The target is the T9SS C-terminal target domain-containing protein from Chryseotalea sanaruensis, possibly just one domain of it.

Target sequence: MTNARSLQITPDCDQFNVKVTVDQNNKVVLEVTGLKGKQLLHLVGNKGFAKQNISEEELNNLGKGSYVLIVIDQKGSENFCQKHVDFTIN

Starting nanobody, numbered sequentially along its chain: QVQLQESGGGLVQPGGSLRLSCAASGLTFDPLQSSWYRQAPGKERELVATTNKSGSRTQYADSVKGRFTISRDNAKNTVSLQMNSLKPEDTAVYYCNLILLEDGELRFYWGQGTQVTVSS

This is the structural model for those sequences.
């Protein structure tokens, strides 16, 4: 039913959607819809690289590699939604 | 500081079983969410199983439902994944993930992964 990137255990997350594209200049474009609370960004990369609370500007300064962007809608202290989006910088 | 260490991976034949464990050190509170992800070569990392703080809400990817069981032992700060009826398509690196609330902010912690290979 749910793919791994959209599997949620907190209710009311179906309207939270994330789209990531990487343009021809390796610029990461993040589109978020349905955000209800505080947006948080975490980045996971190769070999244990992880950066919490990364900014959108920092996304545009990444080196070559494969990454997972975790986008969170924190609607309350224990009420949040998350989406995971893979992308590559060549 | 929180550190995660996965164990229990290995080589197994189709139809076999493995139990993965994720030992967490440095926890000050129970995680809000504990999860297992997997990533096969050339594929995206996918969520396999997840459970909330109390264990009252648990969900599985459709591809593993009925075969895998996530559980937590809060006294030992471990998260486990019992994997039964393993298939070649379950071959992947499996990662433990914990989500904690620290100073009002969500923090994500990942283990380094443990390899599971299902091969005849």
């Amino acid at each position: 039913m749910t793919n791994a990137r959209s599997l949620q255990i907190t209710p009311d997350c179906d309207q939270f959607n994330v789209k990531v594209t990487v343009d021809q200049n390796n610029k990461v474009v993040l589109e978020v819809t349905g955000l209800k609370g505080k947006q948080l960004l975490h980045l996971v990369g190769n070999k244990g690289f992880a950066k919490q609370n990364i900014s959108e500007e920092e996304l545009n300064n990444l080196g070559k590699g494969s990454y997972v962007l975790i986008v969170i809608d924190q609607k309350g202290s224990e009420n949040f939604c998350q989406k995971h989006v893979d992308f590559t910088i060549n | 500081q929180v550190q995660l260490q996965e164990s229990g991976g290995g080589l197994v034949q189709p139809g076999g079983s493995l139990r993965l464990s994720c030992a967490a050190s440095g926890l000050t509170f129970d995680p809000l969410q504990s999860s297992w992800y997997r990533q096969a070569p050339g594929k995206e990392r996918e969520l396999v199983a997840t459970t909330n703080k109390s264990g009252s809400r648990t969900q599985y990817a459709d591809s593993v439902k009925g075969r895998f069981t996530i559980s937590r032992d809060n006294a030992k700060n471990t998260v486990s994944l019992q994997m039964n009826s393993l298939k070649p398509e379950d071959t992947a690196v499996y990662y433990c993930n914990l989500i904690l609330l620290e100073d009002g902010e969500l923090r994500f912690y990942w283990g380094q992964g443990t390899q599971v290979t299902v091969s005849s």

The structures and binding effects described here all come from computation, and none was measured.

The first round combined L32H in the binder's CDR1 with L101Q, F108V and Y109Q in CDR3, and was predicted to destabilize the complex. Binder H32 stayed against target E78 and F80, and position 109 still only grazed target Q52. However, Q101 drew back from target S77, and V108 kept target H42 and I70 but no longer reached I72. Thinner packing may have been the cost, though no single mutation could be blamed. The starting design remained the template, the best design so far and the basis for the next round.

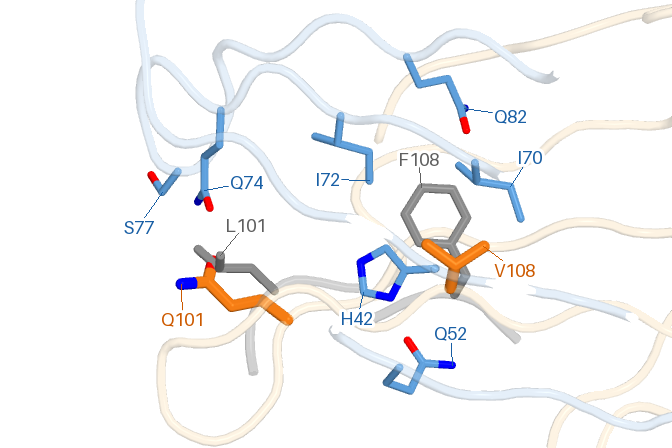
F108V and L101Q near target H42, I70, I72 and S77, with old side chains in gray, new ones in orange and target residues in blue. In every panel, a dashed line is a polar contact in that particular model; a bond that most other predictions lack is treated as absent in the text.

Round 2 made L106R in CDR3, which was predicted to be strongly deleterious. The leucine had rested against target Q74 and F80, whereas the arginine variant could not be placed reliably on the target. A long, charged side chain was probably a poor substitute beside the aromatic ring of F80. The template kept its leucine.

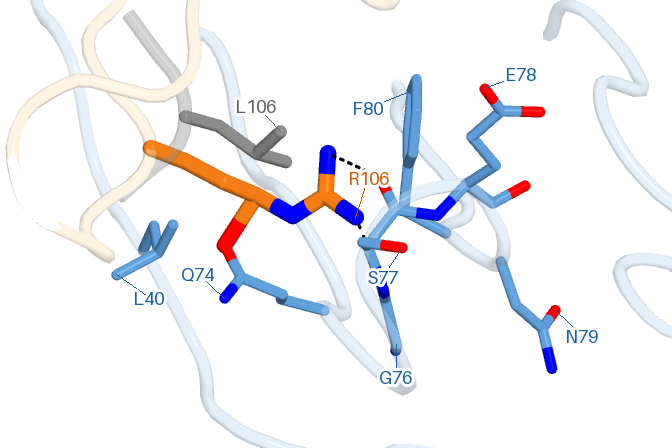
L106R with target Q74, S77, E78 and F80.

Round 3 brought together L32Y, N52Y, R57T and I99E, spanning all three CDRs, and the prediction was a large destabilization. In the template, binder L32 and I99 both lay against target F80, R57 hydrogen-bonded to the backbone of target I9, and N52 skimmed that same residue. The variant had no dependable binding geometry. Crowding or charge near F80 could have contributed, but the effects were inseparable and the set was dropped.

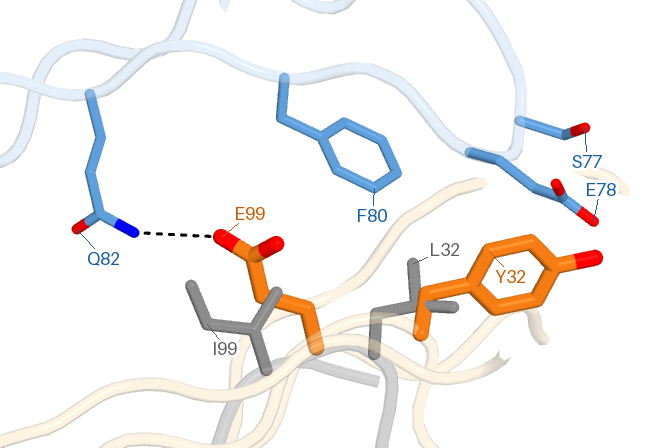
I99E and L32Y beside target E78, F80 and Q82.

I99D, made alone in CDR3 in round 4, was predicted to be deleterious. The isoleucine's contact with target F80 gave way to an uncertain placement of the whole binder. Aspartate offers little nonpolar surface and is costly to remove from water, which plausibly made it a poor neighbor for a phenyl ring. I99 was retained.

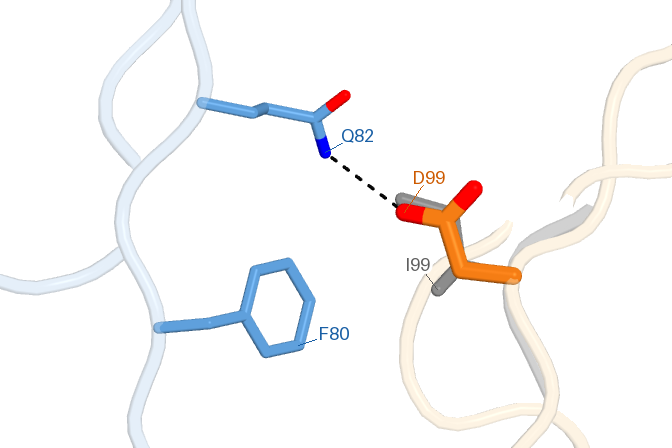
I99D next to target F80 and Q82.

In round 5, I99Y was predicted to be neutral. The tyrosine preserved the contact with target F80, reached I72 and hydrogen-bonded to Q82. Around it, binder L106 gained contact with target I72 while F108 lost it, and binder R57 met target P11. The ring appeared to rearrange the packing without a net benefit, so the template did not change.

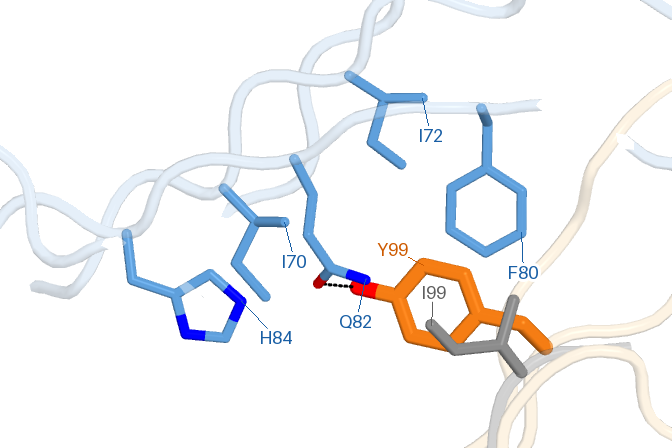
I99Y among target I72, F80 and Q82.

Round 6 introduced F108L in CDR3, a mutation predicted to stabilize the complex. Like the phenylalanine, the leucine sat against target H42, I70 and I72 and made a backbone hydrogen bond to Q52. Nearby, binder E105 gained a salt bridge to target K38 and contact with L40. A smaller side chain that was still hydrophobic may have let the loop settle more comfortably on these strands. This variant became the template.

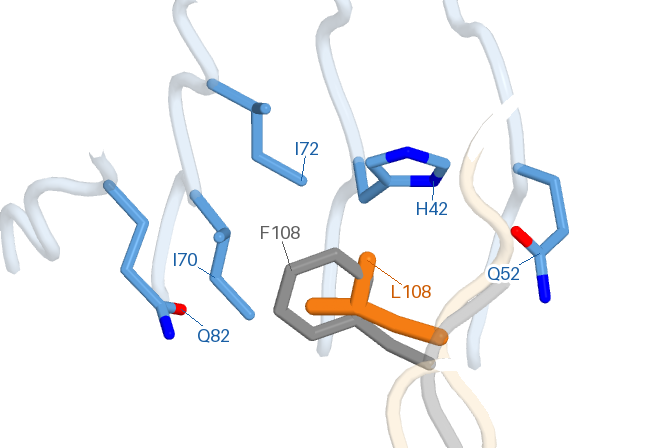
F108L against target H42, Q52, I70 and I72.

For round 7, Q59M in CDR2 was joined by G104N, R107T and L108N in CDR3, with a strongly deleterious predicted effect. Binder Q59 had hydrogen-bonded to the backbone of target Q8, and the backbone of G104 to target Q74. R107 had leaned on target Q52, and L108 had covered H42, I70 and I72. No trustworthy arrangement emerged for the variant. Losing the Q59 amide or putting asparagine on nonpolar surface could each have mattered, and none of the mutations was kept.

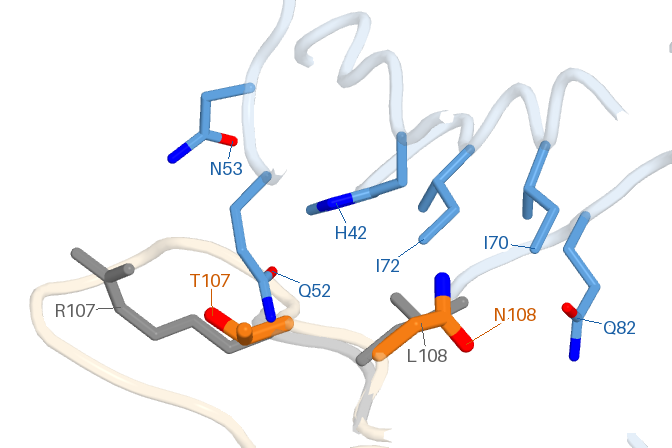
L108N and R107T near target H42, Q52, I70 and I72, with the variant overlaid on the earlier design's pose.

Q33R, the CDR1 mutation of round 8, was predicted to destabilize the complex. Both side chains touched target I9 and F80, but the arginine exchanged the glutamine's hydrogen bond to Q82 for bonds to T10 and the F80 backbone. Binder E105 also lost its hold on target K38 and L40. The new bonds apparently did not repay these losses, and Q33 stayed.

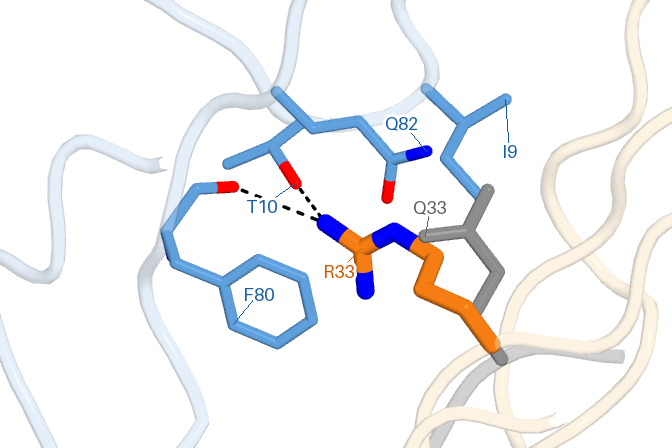
Q33R with target I9, T10, F80 and Q82.

Round 9 tested L101F in CDR3, and it was predicted to be beneficial. The phenylalanine lay against the target's loop residue S77, as the leucine had. The contact changes were in the binder's framework: Q39 hydrogen-bonded to the backbone of target G45, Y95 met target G48, and W110 left target I70. A broader side chain may have shifted the binder's seating, although the local contacts did not explain the gain. F101 was carried forward.

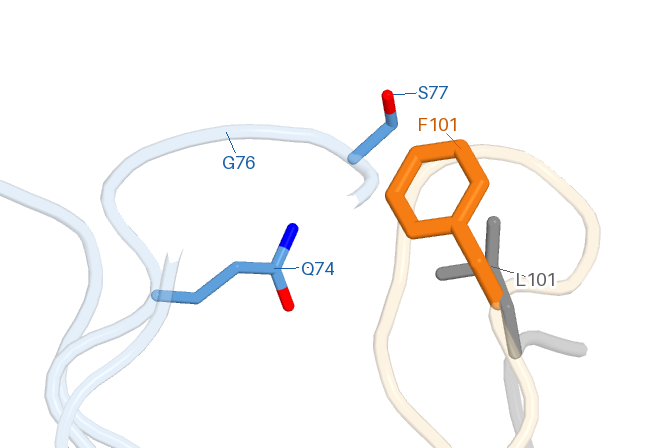
L101F beside target Q74, G76 and S77.

Round 10 returned to I99Y, now alongside L108 and F101, and here it was predicted to be deleterious. The tyrosine again touched target F80 and hydrogen-bonded to Q82, but it did not reach I72. Binder L106 moved its contact from target Q74 to I72. Read with round 5, this suggested that tolerance for a bulky ring depended on the surrounding CDR3 residues. The template kept I99.

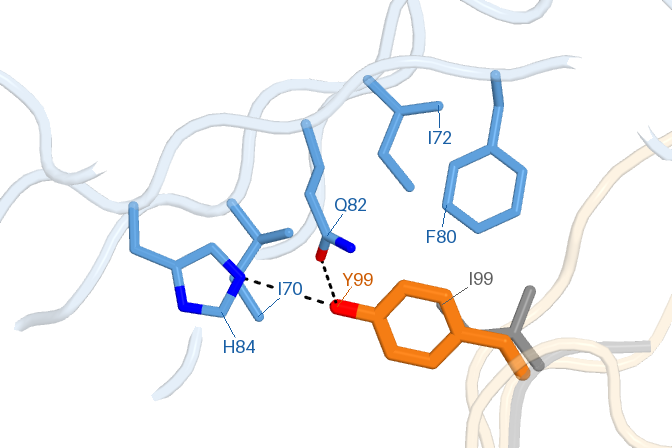
I99Y with target I70, I72, F80 and Q82.

A large destabilization was predicted for round 11, which paired T50I and N52I in CDR2 with F101T and R107H in CDR3. Binder I50 maintained contact with target I9, I52 settled against I9 and T10, and position 107 remained at the fringe of target Q52. T101 scarcely reached target S77, however, and binder Q33 and Q59 lost target I9 and L7, respectively. The isoleucines may have displaced their neighbors, or threonine may have been too short. The set was discarded with the cause unresolved.

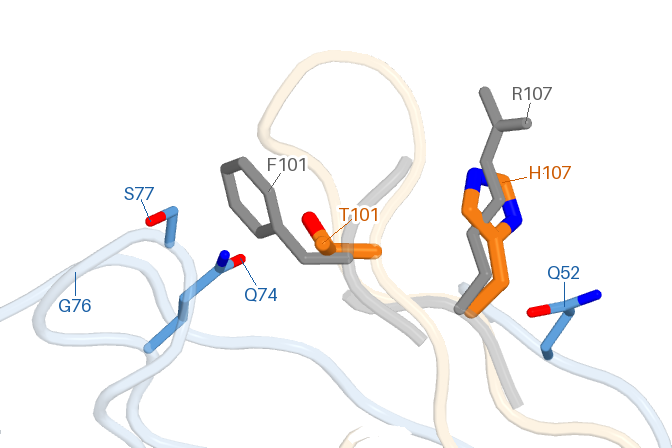
F101T and R107H near target Q52, Q74 and S77.

Round 12 made F29S and L32V in CDR1 together with E105W and R107K in CDR3, and the combination was predicted to stabilize the complex. Position 29 had no persistent target contact before or after, and V32 retained target E78 and F80. W105 gave up the salt bridge to target K38 but spread across L40, H42, Q52 and N53, while K107 lay more closely against Q52. In the framework, binder E44 made a salt bridge and R45 a backbone hydrogen bond to target R5, though some other contacts lapsed. The broad indole ring was a plausible contributor, but it was never tested alone. All four mutations entered the template.

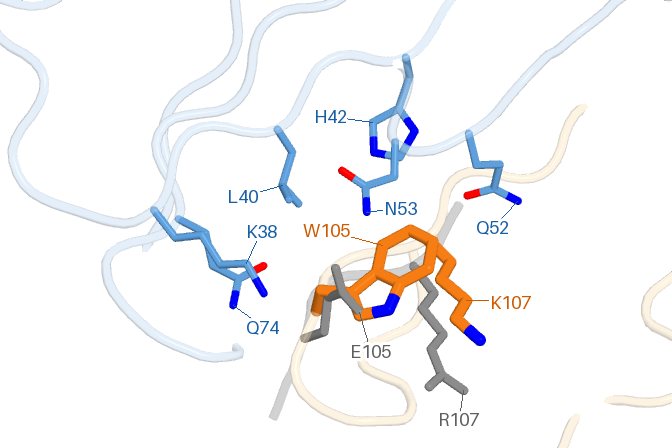
E105W and R107K with target K38, L40, H42, Q52 and N53.

V32I followed in round 13 and was predicted to be deleterious. The isoleucine touched target E78 and F80 just as the valine did. Yet binder Q33 lost its hydrogen bond to target Q82, and K53 and R57 lost target E78 and P11, although R57 gained a bond to the I9 backbone. Even one extra carbon may have nudged CDR1 and CDR2 out of position. V32 remained.

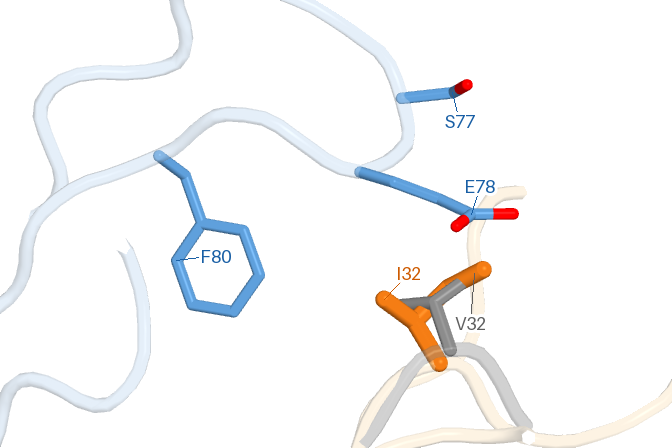
V32I beside target S77, E78 and F80.

In round 14, the CDR3 mutation K107P was predicted to destabilize the complex. The lysine had lain along target Q52, whereas the proline only brushed Q52 and H42. The adjacent binder L106 lost its backbone hydrogen bond to target Q74. Proline restricts backbone angles and probably distorted a stretch that binds partly through its main chain. The lysine was kept.

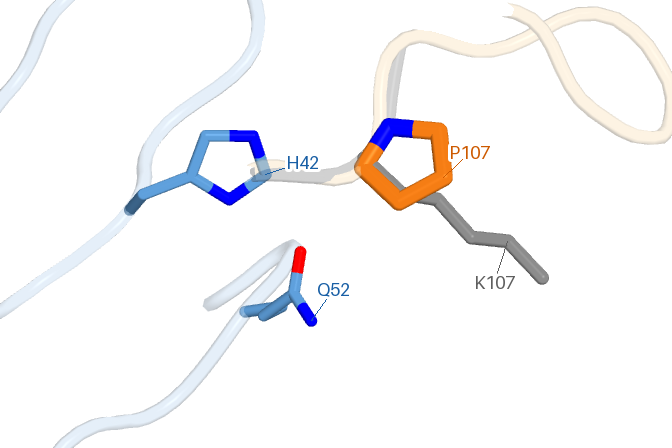
K107P near target H42 and Q52.

Round 15 changed CDR3 with I99L, G104R, L108Q and Y109L, which together were predicted to be strongly deleterious. Much of the contact pattern survived: L99 touched target F80, R104 kept the backbone bond to Q74, and L109 still grazed Q52. Q108 stayed on target H42 and I70 and even added a hydrogen bond to Q82, while binder W105 lost target Q52 and R57 lost P11. These changes hardly explained so large an effect. A partly buried amide at 108 or the loss of glycine's flexibility might have contributed, and the template stood.

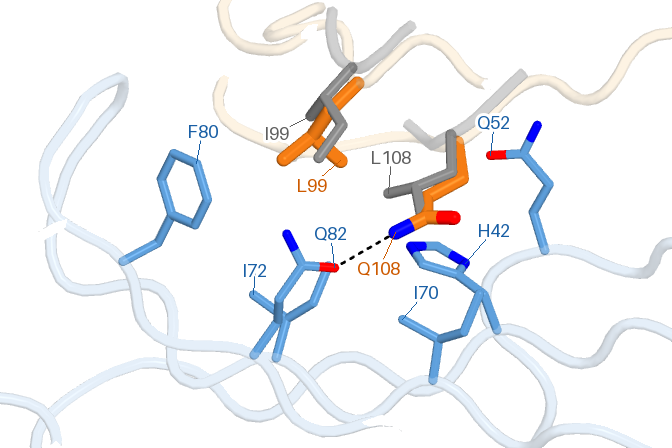
L108Q and I99L among target H42, I70, I72, F80 and Q82.

L108K, on its own in round 16, was predicted to destabilize the complex severely. The leucine had covered target H42 and I70, and with lysine the binder's position became uncertain. Burying a charge on this largely nonpolar patch was the likely penalty, consistent with the poor predictions for the combinations containing N108 or Q108. L108 stayed in place.

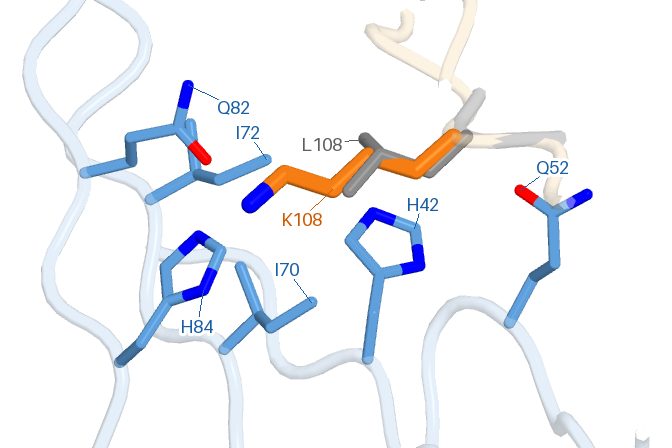
L108K near target H42, I70 and I72, with the variant superimposed on the earlier design's pose.

Round 17 made L106M, and the predicted effect was strongly deleterious. The methionine preserved the leucine's contacts with target I72, Q74 and F80 and its backbone bonds to H42 and Q74, and it also reached L40 and S77. Farther away, binder V32 lost target E78, and binder E44 and R45 both let go of target R5. The longer side chain may have tilted the binder. With round 2, this suggested that the site needed leucine's compact, branched shape as well as its hydrophobicity. The mutation was not adopted.

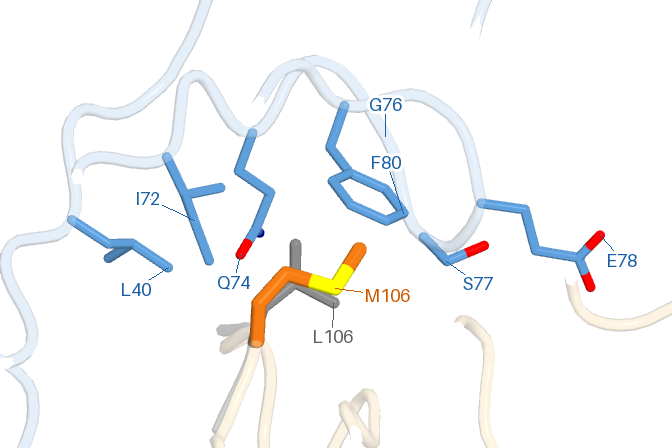
L106M among target L40, I72, Q74, S77 and F80.

Y109W, made in CDR3 in round 18, was predicted to be neutral. Tyrosine and tryptophan alike made only glancing contact with target Q52, so the larger ring seemingly had little to engage. The template kept Y109.

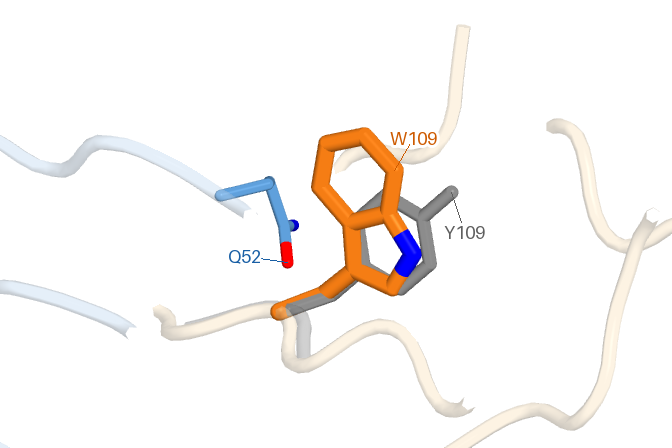
Y109W beside target Q52.

The best design overall was the one from round 12, carrying F29S, L32V, L101F, E105W, R107K and F108L. It had a confidently modelled interface and was predicted to form a far more stable complex than the starting nanobody.

Final sequence: QVQLQESGGGLVQPGGSLRLSCAASGLTSDPVQSSWYRQAPGKERELVATTNKSGSRTQYADSVKGRFTISRDNAKNTVSLQMNSLKPEDTAVYYCNLILFEDGWLKLYWGQGTQVTVSS

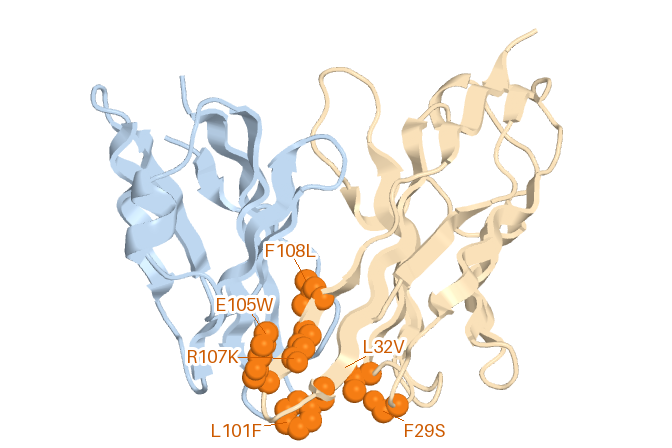
The whole final complex, with the target in pale blue, the binder in pale orange and side chains that differ from the start as orange spheres.

For this target, the predictions favored a CDR3 that laid well-fitted hydrophobic side chains over the strands bearing target H42, I70, I72 and F80. The clearest preferences were for leucine at binder positions 106 and 108, isoleucine at 99 and phenylalanine at 101, beside target S77. W105 across target L40 and H42, and K107 along Q52, were supported as part of a combination. In CDR1, valine was favored over isoleucine at 32, and glutamine, bonded to target Q82, over arginine at 33. Binder Y37 and W110 at target H84, E44 at target R5, and CDR2 along target Q8 to P11 completed the modelled interface, though none was probed singly.

The predictions argued against charge at binder positions 99, 106 and 108, methionine at 106, and proline at 107, amid the backbone hydrogen bonds to target H42, Q52 and Q74. Larger rings at 99 and 109 brought no predicted gain, and added contacts were a poor guide when they came at the expense of those elsewhere in the interface.